Mutating a nanobody against RNA polymerase subunit sigma-24

The target is RNA polymerase subunit sigma-24 from Bacillales: MIKAIKDSIMLKKIKEKDIDAVLSWFEARKSKFYKIGWAYLKNHHDVEDVFHNTILKVHDHIDTLKQDRYFETWVTSIFINECRDIYRRNKRRQQENAIEGSEAGQHPSDRLDLLDALDQVDEKFREPILLKYIQGFSQEEIAGILGLPLGTVKSRIYRGLLILRKEYGGAGHDMQ

The starting nanobody, numbered sequentially along its chain, is: EVQLVESGGGLVQAGGSLRLSCVASGITFDGYRTAWYRQPPGNERDWVATIFGGVTNYADSVKGRFTVSRDNAKNTLYLQMNSLEPEDTATYYCWDVVNDIWGQGTLVTVSS

Predicted complex (target, then binder):
């Protein structure tokens, strides 16, 4: 089947306010989005909250998206912002109360070493790397998702990869 | 010619309000990401707020005080700024991701 036709049919249903179509769109992409959510939150319930909040926002705001070609980057930007909101809320609670930070969630499948290594990297470098290598977006798409100039995206990916190379220099090089 | 023109800046007392406008010409705001940034005197440009489709997001320092909106019929992006603080003093810029263009900026000065 031609992917573009299937995606066009799904988006048409989403624009008709069919919430089951939104759920189906995410189900087809759940593994990649879950990996992104896990990279921020390390908690299954928090990642599920991000999915739920994102689905509702897509459903509620789809009529404001005038150009269909932006749908995937638009949805991804909503998802990222939900992750950021919960991450910052969790970080504030941990600092206030010294809350024990044990995660109860299950680790995603293989290749977790990249996600663990990204924990050592500042959020501003981590985000574009996740979008490029987990989601497979172009640098131009990442600029649109994160709201950054393209040059900033390029430099943050470059700088983030340098940091990761230092972290992996003695231990993790063969993971790829 | 493609332009973004900000307006609505000025001098205001702490606790006051201002509404900034960003009018686009030569292009149409069409639901893609547009944003407000600000540059405090002697500092780098900081992100303030984003709107993408009808969905808005804010920097923590302005959340609850600032509201971004867009009127597509008027091709205009707005920033409503309430409960202004001296730390909000900056030149405010509108930015359109698709065309990678910035406005010339509008100065907001908040006095104590």
């Amino acid at each position: 089947m031609i992917k573009a036709i299937k995606d066009s049919i799904m988006l048409k249903k989403i624009k008709e306010k069919d919430i089951d179509a939104v759920l189906s769109w995410f189900e087809a992409r759940k593994s990649k989005f879950y990996k992104i959510g896990w990279a921020y939150l390390k908690n299954h319930h928090d990642v599920e909250d991000v999915f739920h909040n994102t689905i509702l926002k897509v459903h509620d705001h789809i009529d404001t998206l005038k150009q269909d070609r932006y749908f995937e980057t638009w949805v991804t930007s909503i998802f990222i912002n939900e992750c950021r909101d919960i991450y910052r809320r969790n970080k504030r609670r941990q600092q206030e109360n010294a809350i024990e930070g044990s995660e109860a969630g299950q680790h995603p499948s293989d290749r977790l070493d990249l996600l663990d290594a990204l924990d050592q990297v500042d959020e501003k470098f981590r985000e574009p790397i996740l979008l490029k290598y987990i989601q497979g977006f172009s640098q131009e798409e990442i600029a649109g998702i994160l709201g950054l100039p393209l040059g900033t995206v390029k430099s943050r990916i470059y700088r983030g990869l340098l940091i990761l190379r230092k972290e992996y220099g003695g231990a993790g090089h063969d993971m790829q | 010619e493609v332009q973004l023109v900000e307006s609505g800046g000025g001098l205001v007392q702490a606790g006051g309000s201002l509404r900034l406008s960003c009018v686009a010409s030569g292009i149409t705001f069409d639901g893609y990401r547009t944003a407000w940034y600000r540059q405090p005197p002697g500092n780098e440009r900081d992100w303030v707020a984003t709107i993408f489709g009808g969905v808005t997001n804010y920097a923590d320092s302005v959340k609850g005080r600032f509201t971004v909106s867009r009127d597509n019929a008027k091709n205009t992006l707005y920033l409503q700024m309430n409960s202004l603080e001296p730390e909000d003093t900056a030149t405010y810029y509108c930015w359109d991701v698709v065309n990678d263009i910035w406005g010339q900026g509008t100065l907001v000065t908040v006095s104590s």

Every structure and every effect on binding described here is computed, not measured.

Round 1. Is F to Y at position 52, in the nanobody's CDR2, predicted to harm or help the complex? Prediction: harm. F52 lies against the target's T73, W74 and S77, with a backbone hydrogen bond to W74. The tyrosine variant cannot be placed reliably on the target, which suggests that this site has no room or partner for an added hydroxyl.

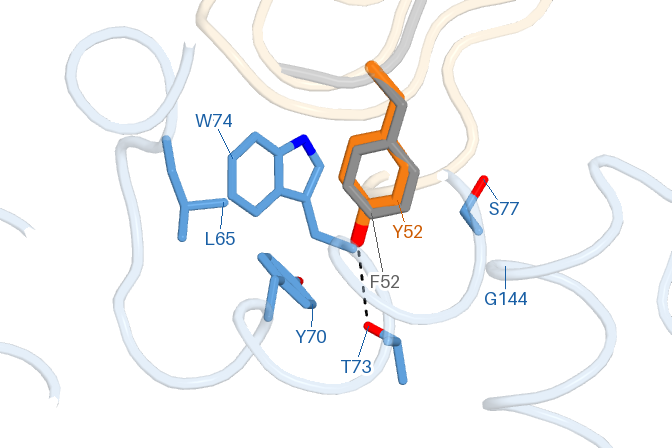
F to Y at position 52 near the target's T73, W74 and S77, with the old side chain in gray, the new one in orange and target residues in blue. Dashes in these pictures mark polar contacts in a single prediction; the description keeps to bonds found in a majority of the models.

Round 2. Is the variant with V to P at position 55, in CDR2, a stronger or weaker binder than the best design so far? Prediction: much weaker. V55 rests on the target's H61 and I78, whereas the proline variant has no dependable binding position. Proline restricts the backbone and removes its amide hydrogen, so it may distort the loop.

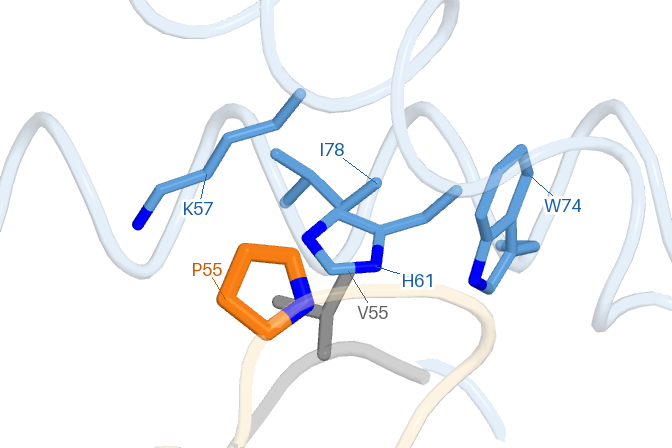
V to P at position 55, laid onto the earlier design's pose, near the target's H61, W74 and I78.

Round 3. How would binding shift with F to L at position 52? Prediction: it would likely weaken sharply. Without the ring that meets the target's T73, W74 and S77, the modelled complex becomes uncertain. Leucine is also hydrophobic, so the site seems to need the flat aromatic shape too.

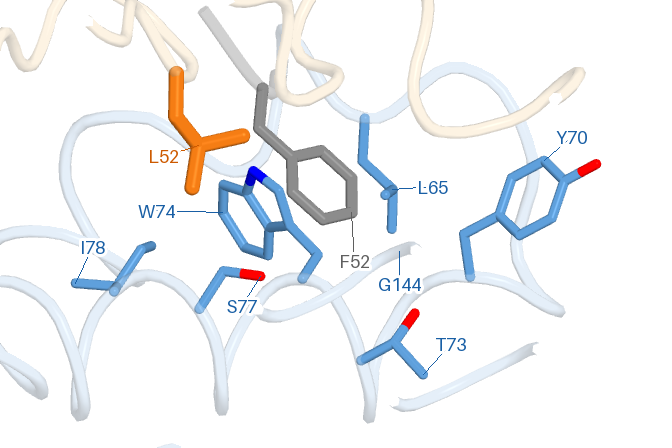
F to L at position 52, near the target's T73, W74 and S77.

Round 4. Does the variant with R to G at position 33, in CDR1, retain, exceed or fall short of the binding of the best design so far? Prediction: it falls far short. R33 hydrogen bonds to the target's backbone at G144 and I145 and leans on G147. With glycine, no convincing arrangement emerges. Removing the side chain may both leave a gap and loosen the loop.

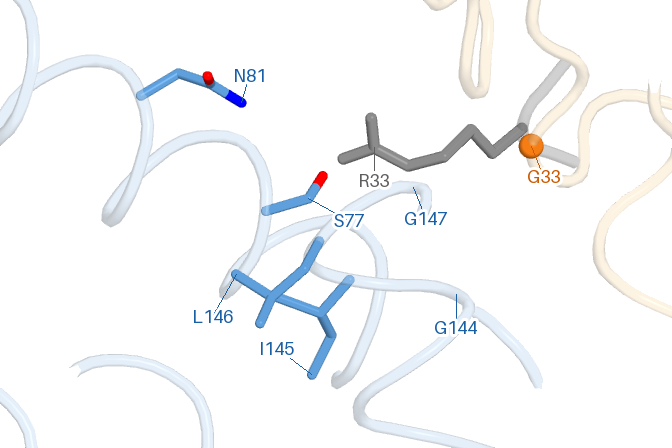
R to G at position 33, near the target's G144, I145 and G147.

Round 5. Does W to F at position 95, in CDR3, help or hurt the complex? Prediction: it helps, and the mutation is carried forward. W95 covers the target's G147, L148 and P149, while F95 keeps L148 and P149. The nanobody's V97 now reaches the target's G147 and its W102 reaches P149, although its G54 loses a backbone hydrogen bond to the target's T64. The smaller ring may let its neighbours settle closer.

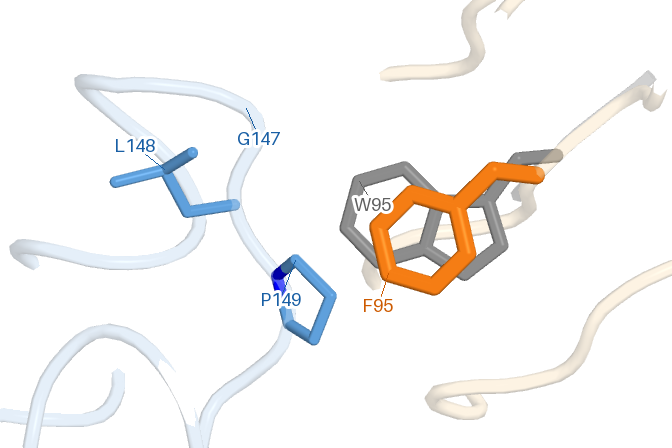
W to F at position 95, near the target's G147, L148 and P149.

Round 6. Does D to P at position 100, in CDR3, make a stronger or weaker binder than the best design so far? Prediction: a much weaker one. D100 only grazes the target's P149 and L150, and proline makes no lasting contact. The nanobody's R33 gains a hydrogen bond to the backbone of the target's L146. These small changes hardly explain the drop, so proline may be upsetting the shape of CDR3.

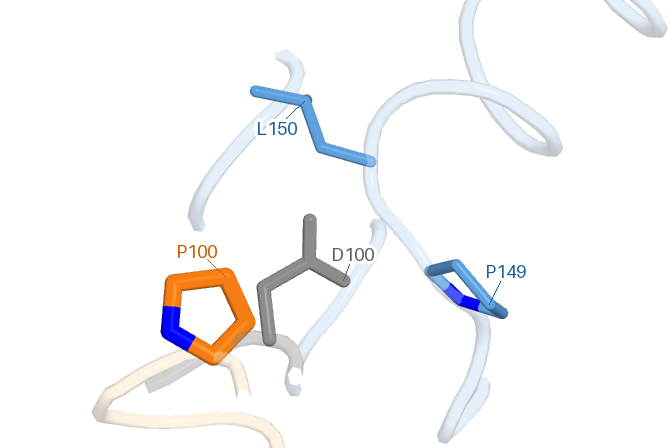
D to P at position 100, near the target's P149 and L150.

Round 7. What would F to L at position 95 do to binding? Prediction: it would likely weaken it. F95 touches the target's L148 and P149, but leucine reaches only P149, and the nanobody's D30 loses touch with the target's K66. Among the side chains tried here, phenylalanine seems the best fit, with tryptophan perhaps too bulky and leucine too small.

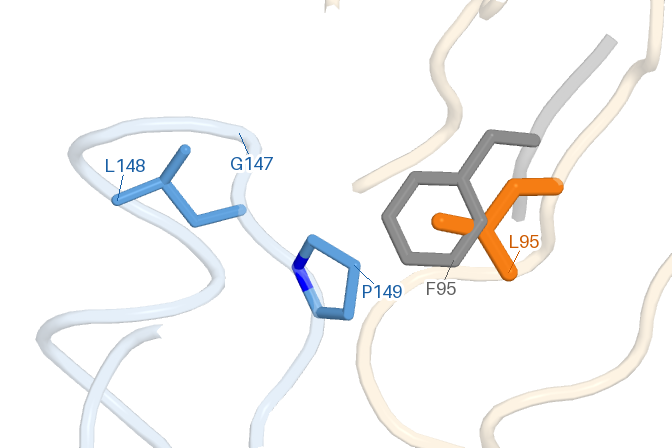
F to L at position 95, near the target's L148 and P149.

Round 8. Does the variant with R to V at position 33 match, exceed or fall short of the best design so far? Prediction: it exceeds it, and valine stays. Arginine's hydrogen bonds to the target's G144 and I145 disappear, as does its contact with G147, leaving valine against G144 alone. The nanobody's D30 also leaves the target's K66. The contacts do not explain the gain. Given the glycine result, a compact branched side chain may support the loop without the cost of confining a long, charged one.

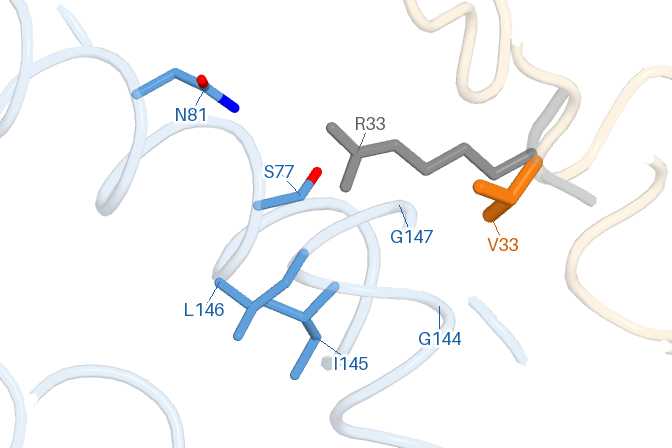
R to V at position 33, near the target's G144, I145 and G147.

Round 9. Is V to I at position 55 harmful or helpful? Prediction: harmful. In the current model valine touches the target's H61, W74 and I78, and isoleucine touches the same residues. The contacts offer no clear reason, though the extra carbon may crowd a site that valine already fills.

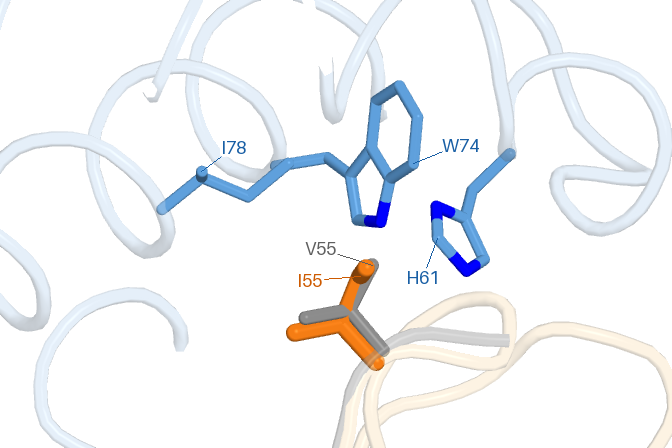
V to I at position 55, near the target's H61, W74 and I78.

Round 10. Is the variant with Y to L at position 32, in CDR1, stronger or weaker than the best design so far? Prediction: far weaker. Y32 lies against the target's Y70, whereas leucine only brushes Y70 and Q67. It apparently gives up the ring's contact and supplies nothing in its place.

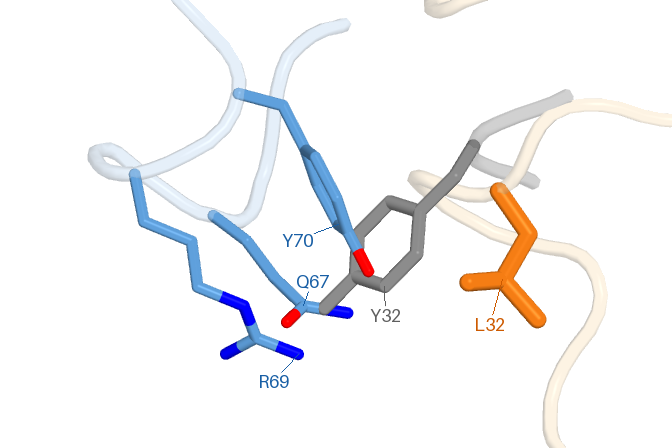
Y to L at position 32, near the target's Q67 and Y70.

Round 11. How would binding change with G to T at position 53, in CDR2? Prediction: it would probably weaken. Glycine makes only light contact with the target's T64 and W74. Threonine presses against T64, L65 and W74 and forms a backbone hydrogen bond to T64. More contact is not always better, and the loop may need a backbone shape that glycine adopts more easily.

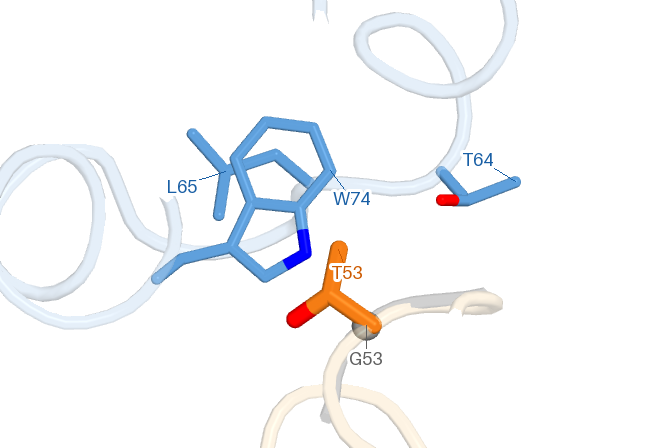
G to T at position 53, near the target's T64, L65 and W74.

Round 12. With V33 now in place, does the variant with D to P at position 100 retain, exceed or fall short of the binding of the best design so far? Prediction: it falls far short again. The faint contact with the target's P149 and L150 fades, while the nanobody's N57 gains a hydrogen bond to the target's N81. The repeat suggests a problem with proline here, whether position 33 holds arginine or valine.

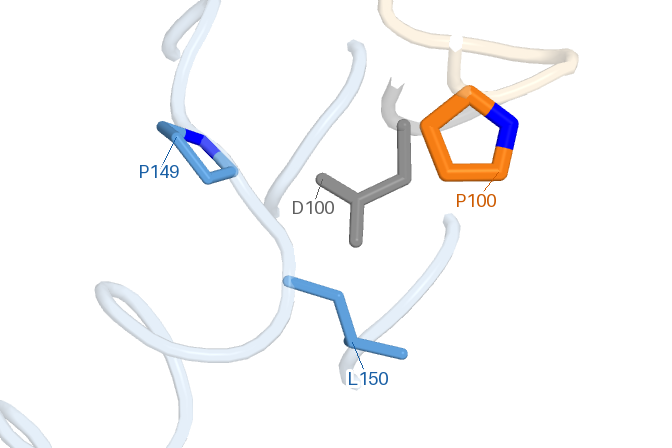
D to P at position 100, near the target's P149 and L150.

Round 13. Does F to S at position 52 harm or help the complex? Prediction: it harms it badly. F52 now meets the target's Y70 as well as T73, W74 and S77, and keeps its backbone hydrogen bond to W74. The serine variant cannot be positioned with any certainty. A small polar side chain presumably leaves this aromatic-rich site unfilled.

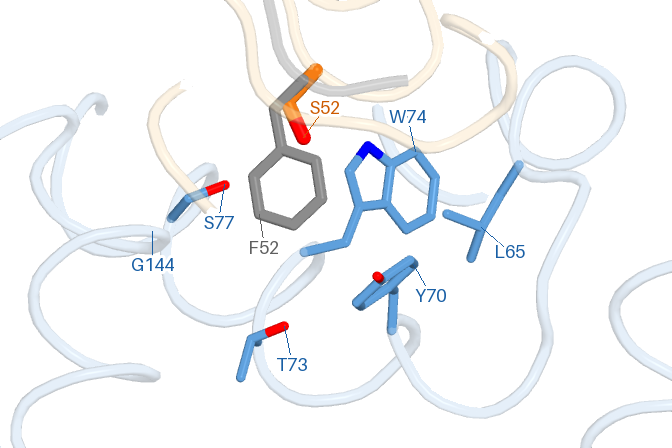
F to S at position 52, near the target's Y70, T73, W74 and S77.

Round 14. Does G to Q at position 54, in CDR2, give a stronger or weaker binder than the best design so far? Prediction: a far weaker one. In the current model G54 has a backbone hydrogen bond to the target's T64, and glutamine trades it for simple contact with T64. The nanobody's N57 gains a hydrogen bond to the target's N81, evidently too little to compensate. This part of the loop may also depend on glycine's flexibility.

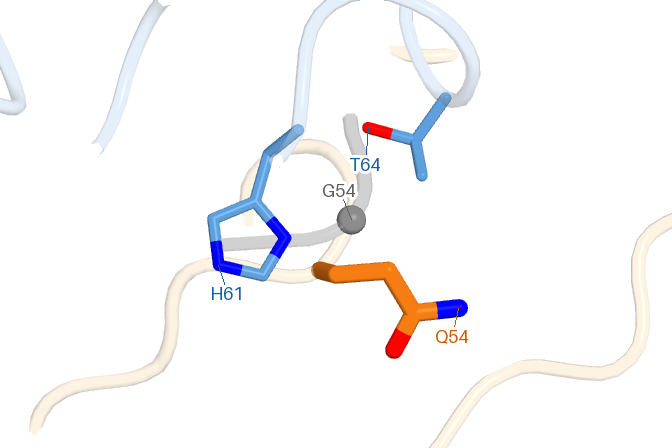
G to Q at position 54, near the target's H61 and T64.

Round 15. How would binding respond to Y to E at position 32? Prediction: it would probably strengthen, so glutamate is kept. Tyrosine rests on the target's Y70 alone. Glutamate keeps that contact, adds L65 and K66, and hydrogen bonds to the backbone of K66 and Q67. The nanobody's V98 also comes to rest on the target's Y70. A carboxylate is well suited to accepting hydrogen bonds from a loop's exposed amides, something leucine's side chain cannot do.

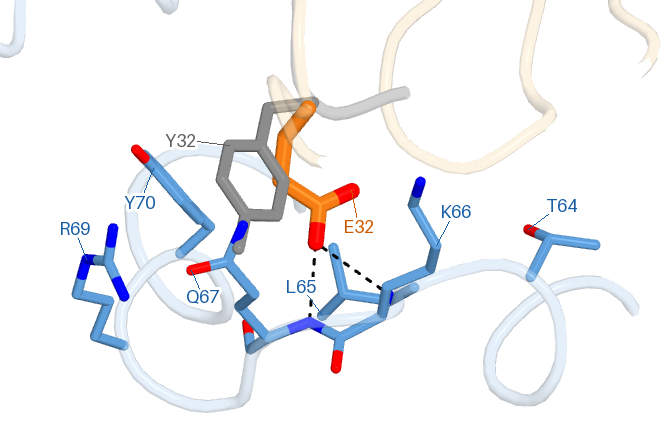
Y to E at position 32, near the target's L65, K66, Q67 and Y70.

Round 16. Does the variant with Y to D at position 58, in CDR2, keep, exceed or fall short of the binding of the best design so far? Prediction: it roughly keeps it, and the mutation is not adopted. Y58 just skims the target's R88, and aspartate has no steady partner. Elsewhere, the nanobody's D30 gains a hydrogen bond to the target's Q67 and contact with Y70, and its N57 gains a hydrogen bond to N81, with no clear net benefit. Position 58 appears peripheral.

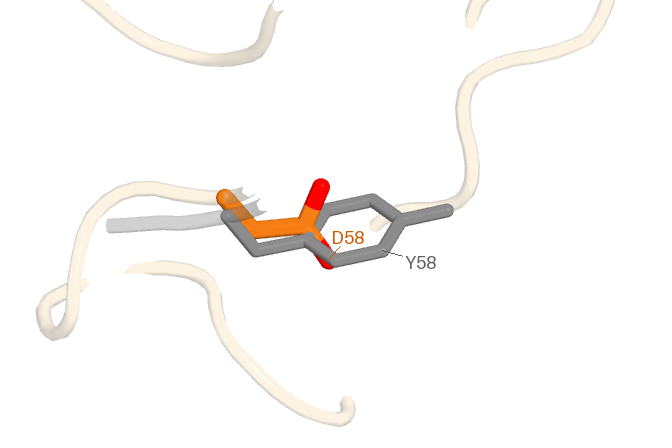
Y to D at position 58, with no target residue close enough to be drawn.

Round 17. Is G to F at position 53 helpful or harmful? Prediction: very harmful. G53 now forms a backbone hydrogen bond to the target's T64, and the phenylalanine variant finds no trustworthy placement. As with threonine, a side chain here probably crowds or strains the loop, and a large ring more so.

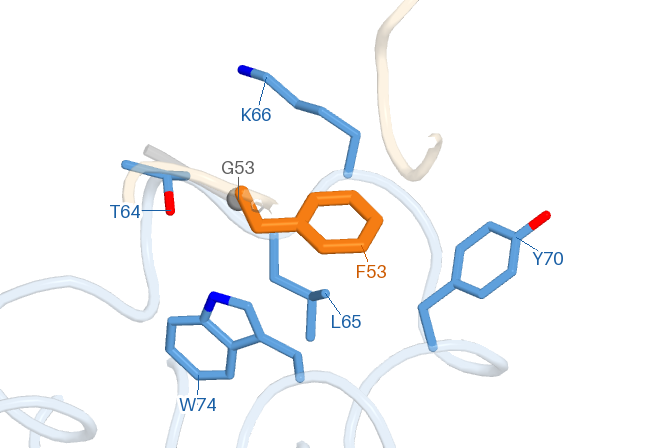
G to F at position 53, near the target's T64, L65 and W74.

The best design overall carries W to F at position 95, R to V at position 33 and Y to E at position 32. It is predicted to bind far better than the starting nanobody, and its interface is modelled with confidence.

Its sequence is: EVQLVESGGGLVQAGGSLRLSCVASGITFDGEVTAWYRQPPGNERDWVATIFGGVTNYADSVKGRFTVSRDNAKNTLYLQMNSLEPEDTATYYCFDVVNDIWGQGTLVTVSS

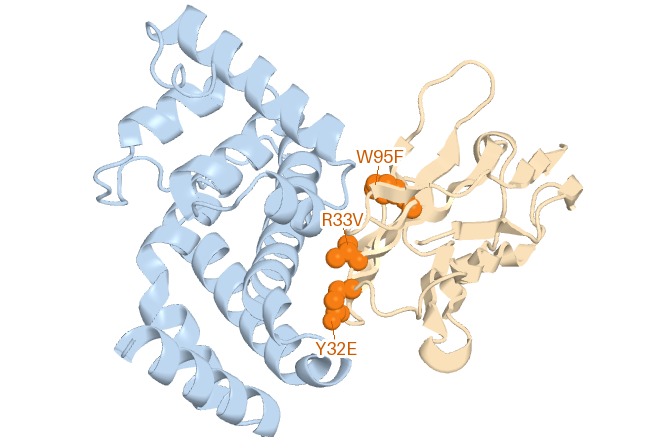
The whole final complex, with the target in pale blue, the nanobody in pale orange and the side chains that differ from the start as orange spheres.

So what does this target want? In CDR2, the predictions favor phenylalanine at position 52 against the target's Y70, T73, W74 and S77, valine at 55 against H61, W74 and I78, and glycines at 53 and 54 beside T64. In CDR1, they favor glutamate at 32 to hydrogen bond with the backbone of the target's K66 and Q67, and a compact valine at 33 against G144. In CDR3, they favor phenylalanine at 95 on the target's L148 and P149, and keeping aspartate at 100, which in the final model hydrogen bonds to the backbone of L150. The nanobody's framework adds salt bridges, from D60 to the target's R88 and from K63 to D85, and a hydrogen bond from Y37 to the backbone of G147, though these positions are untested.

The predictions argue against proline at 55 or 100, glycine at 33, leucine at 32 or 95, and side chains at 53 or 54. Even tyrosine at 52 and isoleucine at 55 cost predicted binding, so a close fit appears to matter more than extra bulk or extra contacts.